Designing a minibinder for a putative restriction endonuclease domain-containing protein

A methionine, the only sulfur-bearing residue of the site, lies on a strand of the target, a putative restriction endonuclease domain-containing protein. The site also includes tyrosines, leucines, prolines and charged side chains of both signs.

Target sequence: MKVVLKKKKYTTQDYEKLPEGSPYQLIEGELIMSPAPSPEHQRVSIRLSSKLFNLLSKSKKGEVLYAPVDVYLNEENAYQPDIVVVLRDGKAKLTERGVEGPPDMVIEILSPSTAYYDLTEKKEVYERVGVKEYWIVDPKRKAIEVYKNTEKGFELYSKVKGSGKVKSSVIPEFEVELKEIFLEVD

The starting design is a minibinder of 67 residues: MIERLRRYLENPEHRRVFESFFRNLLKSFDFAVRLGGRKKSPEERREIFERLFERLLKQFFFYAEYN

In silico complex, binder last:
Amino acid sequence: MKVVLKKKKYTTQDYEKLPEGSPYQLIEGELIMSPAPSPEHQRVSIRLSSKLFNLLSKSKKGEVLYAPVDVYLNEENAYQPDIVVVLRDGKAKLTERGVEGPPDMVIEILSPSTAYYDLTEKKEVYERVGVKEYWIVDPKRKAIEVYKNTEKGFELYSKVKGSGKVKSSVIPEFEVELKEIFLEVD
Amino acid sequence: MIERLRRYLENPEHRRVFESFFRNLLKSFDFAVRLGGRKKSPEERREIFERLFERLLKQFFFYAEYN
């Protein structure tokens, strides 16, 4: 049997065969390489995830995880989102191989290499599989957009640029100040 | 398509980003060629590269139009 790769879609079975620590995501059946994030990206990530960790540790309503972690959404989609929240009453399960099913919250922090996927293909899949809330964090524009999944799909719930506060719908206690999240290290 | 790409690459910032995307493509290509342990034929390698390059162009045009 000849292997024809141009039209072949990979599955999560193929994805699981990748060496541990492989920097790939399976996006609509294609293996997409994700380069290591910049220090700026890492600073934004830890500021958001630490706030979520403190809140969820006190409330005990769920867990926050950060990349690298595998999130299995369906047969053709397995991602490594920057930050994921899995609530106790949510649909997703934590297993030895990662997160199984749609997280309650996903946060993606834009970079030049990831923006296309985060704003198009991955956003569409997150919506379709039932992720409740999706955050697009843009360090370059100093902006945060929050989408809430409704019967009509993702609808913009909150958008703040430059300064101000952004609140979560799915975790009402989670509120971030843009200046704190995007603070430059002096 | 080629004309559009050439025009965007007149901008030095766009060239730098394109070069970054292309370096990532080469890493993805090397990994994909090794996937499964079997040596890939020249035809298989060409198909892998073409598919990755098509995606690189989607990423780059999206970036260039919004940045």
């Amino acid at each position: 049997m000849k292997v024809v790769l141009k039209k072949k879609k990979y599955t999560t079975q193929d994805y699981e065969k990748l060496p541990e620590g492989s920097p790939y995501q399976l996006i609509e059946g294609e293996l997409i390489m994700s380069p290591a994030p910049s220090p700026e990206h890492q600073r934004v990530s830890i500021r958001l995830s630490s706030k979520l960790f403190n809140l969820l540790s006190k409330s005990k309503k769920g867990e926050v995880l950060y990349a690298p972690v595998d999130v299995y959404l369906n047969e053709e989609n397995a991602y490594q989102p920057d930050i994921v929240v899995v609530l106790r009453d949510g649909k997703a399960k934590l297993t030895e191989r990662g997160v199984e099913g749609p997280p309650d919250m996903v946060i993606e922090i834009l970079s030049p290499s990831t923006a296309y996927y985060d704003l198009t293909e991955k956003k569409e899949v997150y919506e379709r599989v039932g992720v409740k809330e999706y955050w697009i964090v843009d360090p370059k524009r100093k902006a945060i957009e929050v989408y809430k999944n409704t019967e009509k799909g993702f609808e913009l719930y909150s958008k703040v640029k430059g300064s101000g506060k952004v609140k979560s719908s799915v975790i009402p206690e989670f509120e971030v100040e843009l200046k704190e999240i995007f603070l430059e290290v002096d | 398509m080629i004309e559009r790409l050439r025009r965007y690459l007149e901008n030095p910032e766009h060239r730098r980003v394109f070069e970054s995307f292309f370096r990532n493509l080469l890493k993805s290509f090397d990994f994909a060629v090794r996937l499964g342990g079997r040596k890939k034929s020249p035809e298989e390698r060409r198909e892998i590269f073409e598919r990755l390059f098509e995606r690189l162009l989607k990423q780059f045009f999206f970036y260039a139009e919004y940045n």

Each candidate is made by mutating the best design so far and is compared with it. The structures are computed, and every verdict on binding is a prediction drawn from the modeled interface, not a measurement.

1. K27A/Y63F shortens a lysine in the binder's helix 2 and removes a hydroxyl from its helix 3. Neither old residue has assignable contacts, because the starting design cannot be placed reliably on the target. The candidate ranks about the same and is set aside. Its placement is also uncertain, so there is no interface to interpret.

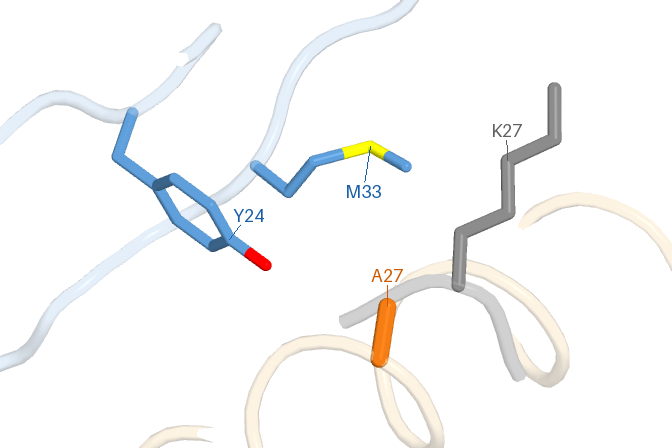
K27A near target Tyr24 and Met33, with the old side chain in gray, the new one in orange and target residues in blue. Only one of the repeated predictions is pictured each time, with dashes for its possible hydrogen bonds; a bond that most other predictions lack is treated as absent in the text.

2. R55L/F62L puts leucine in place of an arginine and a phenylalanine in helix 3, both without known partners. The pair is expected to hurt, and the starting design stands. With the binding geometry still unsettled, contacts cannot explain the drop.

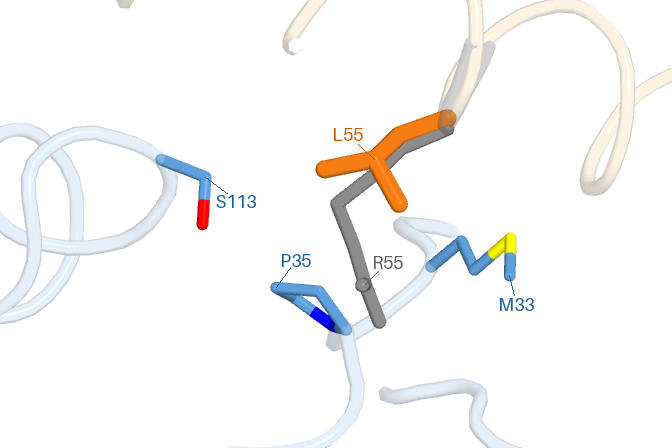
R55L near target Met33, Pro35 and Ser113, with the old binder laid onto the new pose.

3. Y66R exchanges a tyrosine near the end of helix 3, its contacts likewise undefined, for arginine. This candidate ranks higher and becomes the best design so far. The binder now has a credible position, in which Arg66 forms a salt bridge with target Asp138, lies against target Leu119 and Arg141, and makes a backbone hydrogen bond to the latter. These interactions probably outweigh the repulsion between the two arginines.

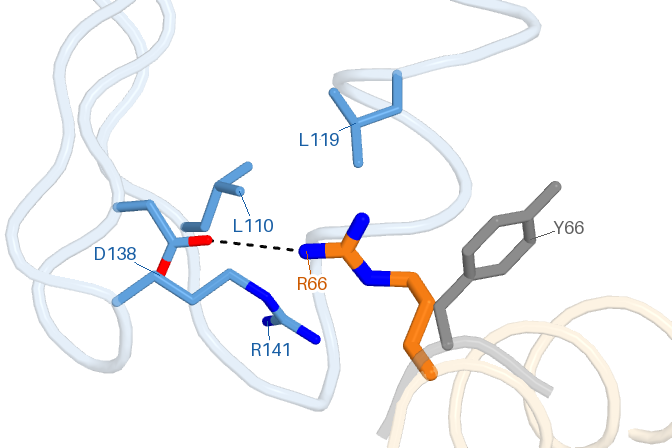
Y66R with target Leu110, Leu119, Asp138 and Arg141.

4. F31N/R66N places asparagine at two positions. Binder Phe31, in helix 2, rests on target Leu18 and Tyr24, while binder Arg66 holds the salt bridge just described. The result is expected to be a much weaker binder and is discarded. It no longer settles convincingly on the target. Losing a hydrophobic contact and a charge pair together is a plausible cause, but their effects cannot be separated.

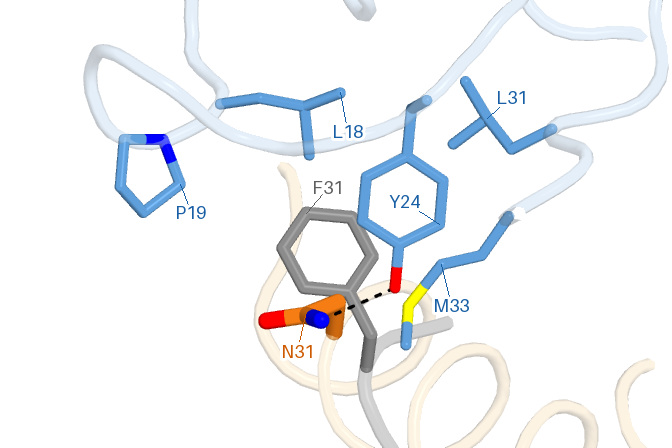
F31N with target Leu18, Pro19, Tyr24, Leu31 and Met33.

5. F31A cuts the same phenylalanine, which touches target Leu18 and Tyr24, back to a methyl group. The candidate ranks far higher and is carried forward. Ala31 still meets target Tyr24, and hydrogen bonds involving the backbone appear nearby: binder Lys27 to target Tyr24, binder Ser28 to target Met33, and binder Ala32 to target Tyr10. The bulky ring probably keeps helix 2 from seating closely, whereas alanine lets it approach.

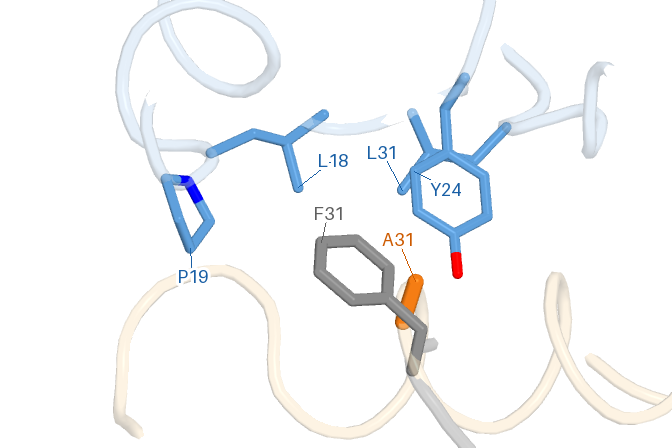
F31A with target Leu18, Pro19, Tyr24 and Leu31.

6. A31V adds two methyl groups to the alanine facing target Tyr24. This mutation is expected to hurt, so alanine stays. Val31 keeps the tyrosine contact, but binder Leu35 loses touch with target Leu18. Valine branches close to the backbone and suits a helix less well than alanine, and either property could disturb the local fit.

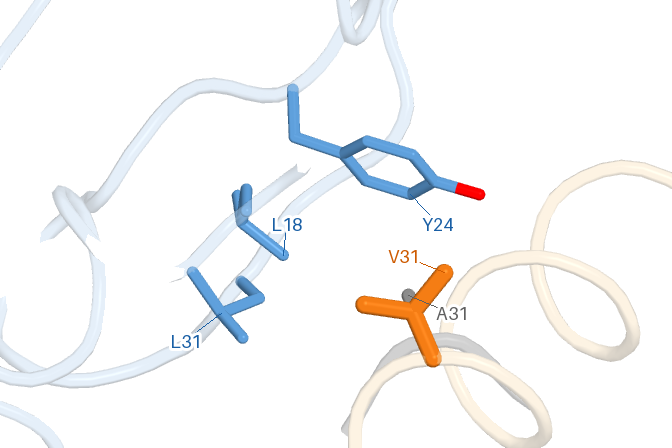
A31V with target Leu18, Tyr24 and Leu31.

7. L35F enlarges a leucine in the loop after helix 2, where it nestles among target Tyr10, Asp14, Leu18 and Leu31. The candidate ranks far lower and is dropped. Phe35 trades target Leu31 for Lys17, and binder Arg51 loses its hydrogen bond to the backbone of target Lys8. The flat, rigid ring seems to fit this patch poorly, even though it is hydrophobic like leucine.

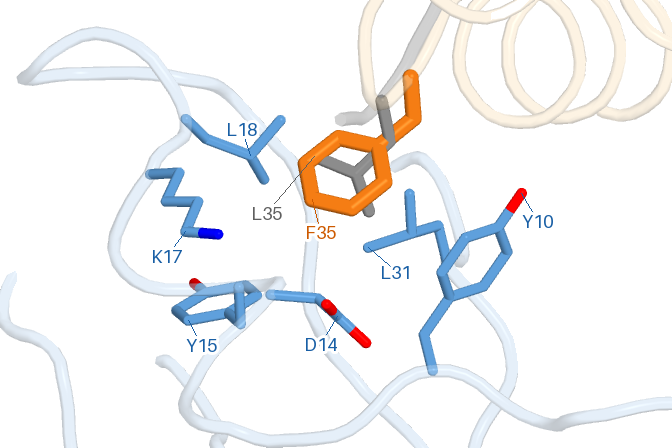
L35F with target Tyr10, Asp14, Tyr15, Lys17, Leu18 and Leu31.

8. S20K/A31V alters two helix 2 residues, a serine with no lasting target contact and the alanine against target Tyr24. A weaker binder is expected, and neither mutation is kept. Lys20 finds no stable partner, and binder Leu35 again parts from target Leu18. The resemblance to candidate 6 points to valine as the likely cause.

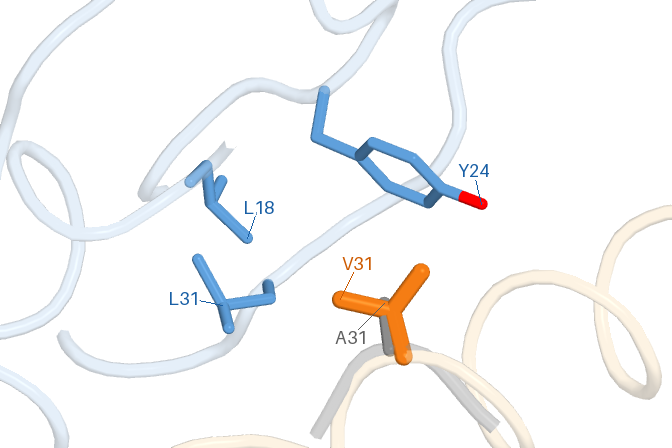
A31V in candidate 8, with target Leu18, Tyr24 and Leu31.

9. A64V enlarges a helix 3 alanine that makes no consistent contact with the target. The ranking hardly moves, and alanine is retained. Val64 also stays clear of the target. Binder Arg66 regains packing against target Leu119 and Arg141, as seen in candidate 3, without a predicted benefit.

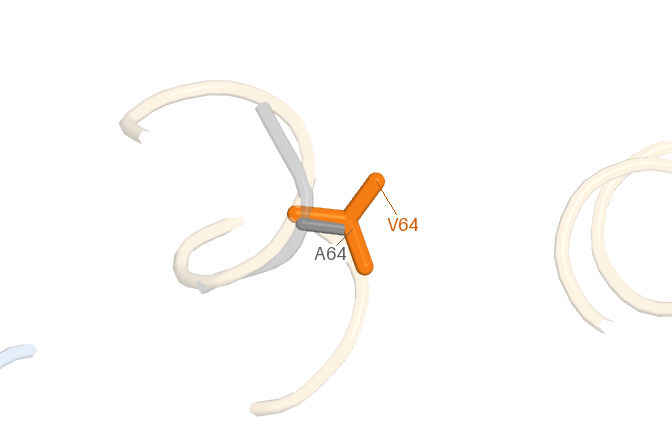
A64V, with no target residue close enough to be drawn.

10. V17M/A32S changes widely separated positions in helix 2. Val17 has no regular partner on the target, while Ala32 touches target Tyr10 and makes a backbone hydrogen bond to it. Together the mutations are expected to help, and both enter the best design so far. Ser32 preserves the interactions of alanine, and Met17 reaches target Pro112. A long, flexible side chain meeting the nonpolar proline ring could explain the gain, although neither mutation is tested alone.

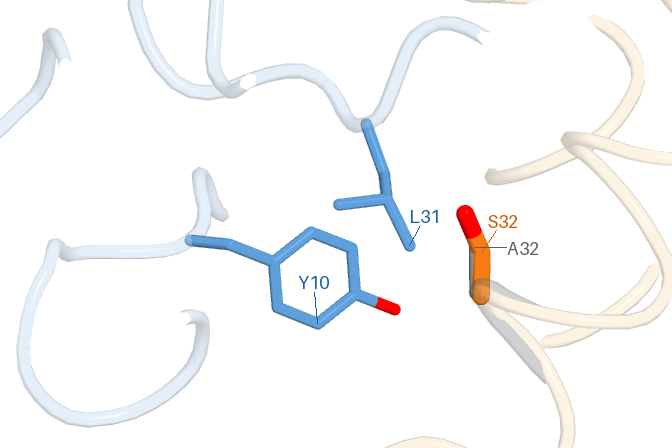
A32S with target Tyr10 and Leu31.

11. N24D introduces a negative charge in helix 2, where asparagine lies against target Met33. Predicted binding is essentially unchanged, and the mutation is not adopted. Asp24 keeps the methionine contact, probably because its shape is so like that of asparagine. The hydrogen bond from binder Arg51 to target Lys8 disappears, which suggests that its loss is not the main trouble in candidate 7.

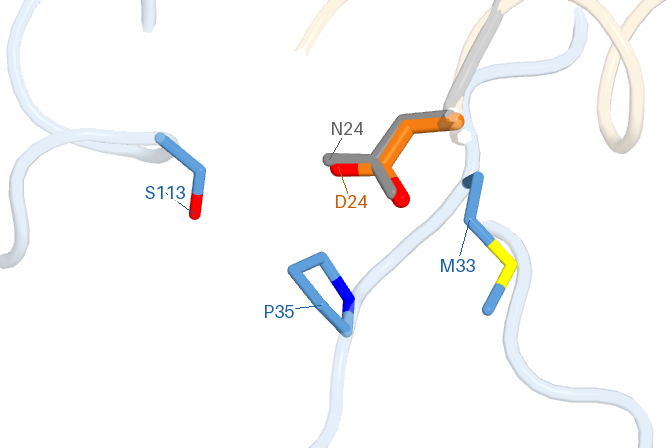
N24D with target Met33, Pro35 and Ser113.

12. N24V/F62L replaces the asparagine beside target Met33, along with a helix 3 phenylalanine that covers target Ala115, Tyr116, Leu119 and Thr120. This candidate ranks lower and is left behind. Val24 adds target Pro35 to its contacts, but Leu62 reaches only target Ala115 and Tyr116. Elsewhere, binder Gln59 and Arg66 gain packing, while binder Phe21 and Ser32 lose some. Reduced coverage of the target helix is a reasonable explanation, though here, as in candidate 2, F62L comes with another mutation.

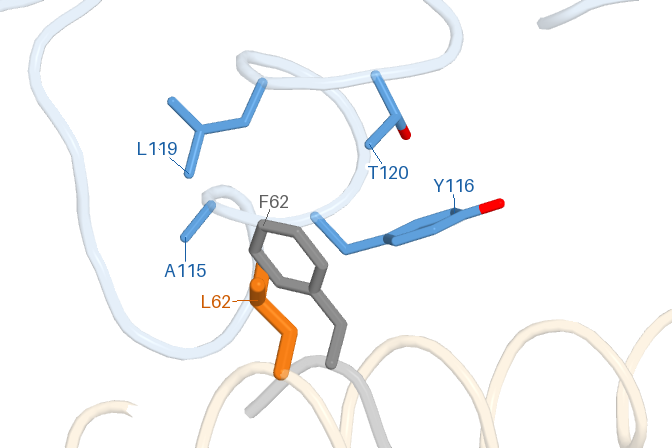
F62L with target Ala115, Tyr116, Leu119 and Thr120.

13. A31V again replaces the alanine on target Tyr24, now in a binder carrying Met17 and Ser32. It ranks about level with the best design so far, which keeps its alanine. Binder Leu35 once more loses target Leu18, and binder Arg51 loses its bond to target Lys8. This time, however, Val31 touches target Leu31 as well as Tyr24, which may offset the cost seen earlier.

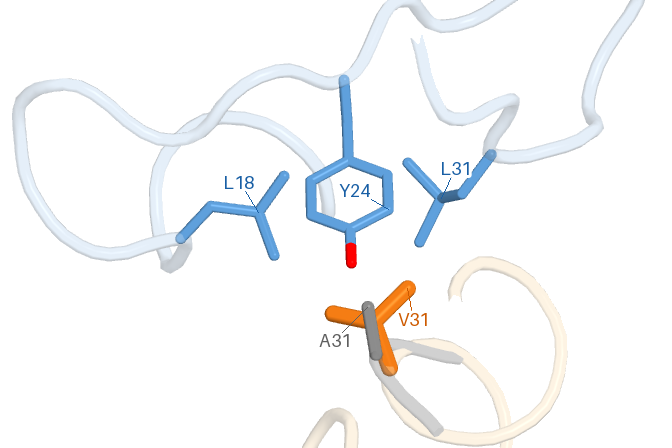
A31V in candidate 13, with target Leu18, Tyr24 and Leu31.

14. S20K, on its own, lengthens the helix 2 serine that lacks a steady partner. It is expected neither to help nor to hurt, and serine remains. Lys20 only grazes target Ser113, so the position appears peripheral. This supports attributing the drop in candidate 8 to valine.

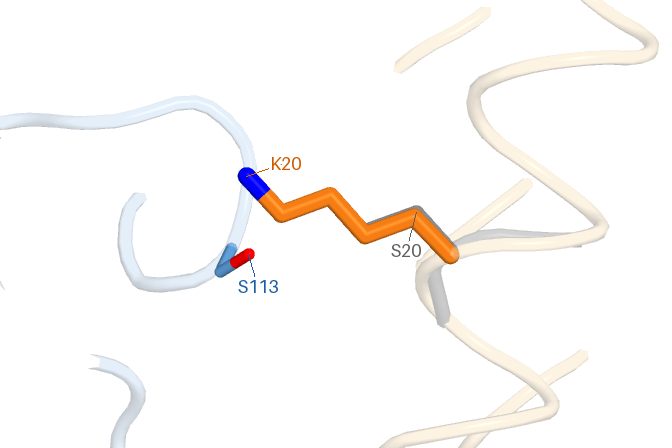
S20K with target Ser113.

15. S32F/R55Y brings an aromatic ring into each of helices 2 and 3. Ser32 sits against target Tyr10 with a backbone hydrogen bond. Arg55 forms salt bridges with target Glu30 and Glu121, hydrogen bonds to the backbone of target Ile27, and leans on target Glu30 and Tyr117. The candidate is expected to be a far weaker binder and is rejected. It has no dependable placement on the target. Crowding at position 32, loss of the charge network at position 55, or both could be responsible.

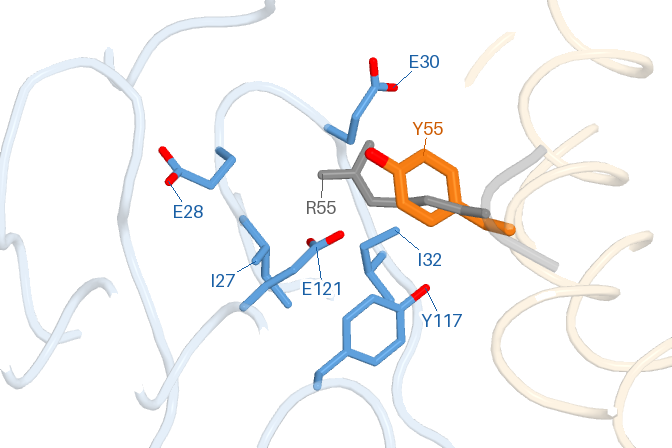
R55Y with target Ile27, Glu28, Glu30, Ile32, Tyr117 and Glu121.

16. A64V revisits the helix 3 alanine, still without a persistent target contact, in the binder with Met17 and Ser32. No clear change in rank follows, and the mutation is passed over. Val64 stays out of the interface. Binder Arg66 gains packing with target Leu119 and Arg141, and binder Arg51 loses its bond to target Lys8, shifts that seem to matter little.

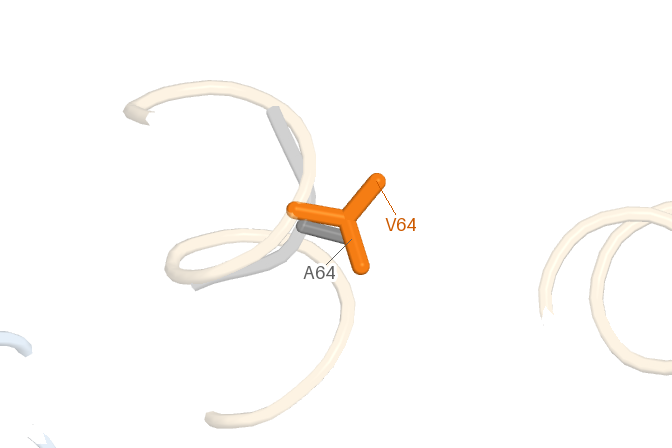
A64V in candidate 16, with no target residue near enough to appear.

17. R45K swaps one positive side chain for another at a helix 3 position with no sustained target contact. The candidate ranks about the same, so arginine stays. Lys45 does not engage the target either, and a conservative exchange outside the interface presumably leaves the fit undisturbed.

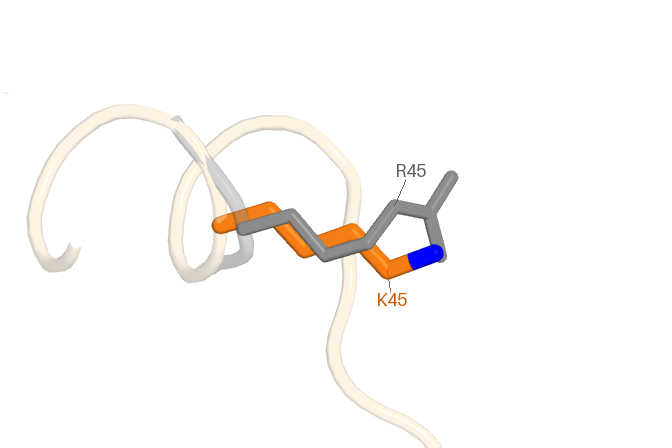
R45K, with no target residue close enough to be shown.

The best design overall is candidate 10, which carries V17M/F31A/A32S/Y66R. It ranks far higher than the starting design, and its interface is predicted with confidence.

Final sequence: MIERLRRYLENPEHRRMFESFFRNLLKSFDASVRLGGRKKSPEERREIFERLFERLLKQFFFYAERN

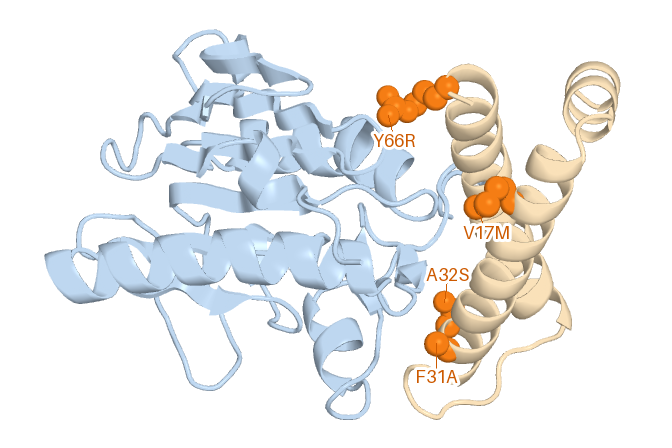
The whole final complex, with the target in pale blue, the binder in pale orange and the side chains that differ from the start as orange spheres.

For this target, the predictions favor a binder whose helix 2 lies close against target Tyr10, Tyr24 and Met33. Binder position 31 does best with alanine: phenylalanine ranks far lower, and valine is at best neutral. Position 32 accommodates alanine or serine, and position 35 strongly favors leucine over phenylalanine for the patch around target Tyr10 and Leu18. Methionine at binder position 17, reaching target Pro112, is favored in combination with binder Ser32.

Along helix 3, the predictions favor arginines opposite the target's acidic residues: binder Arg66 at target Asp138, binder Arg55 at target Glu30 and Glu121, and binder Arg51 also at Glu30. Binder Phe62 supplies a broad nonpolar face for the target helix around Tyr116 and Leu119. Of these, only Arg66 is supported by a single mutation, while the others rest on paired mutations or modeled contacts alone. Little is expected from changes at binder positions 20, 45 and 64. The changes to avoid are aromatic bulk at positions 31 and 35 and, less certainly, a ring at 32, a smaller side chain at 62, or loss of the positive charge at 55 or 66.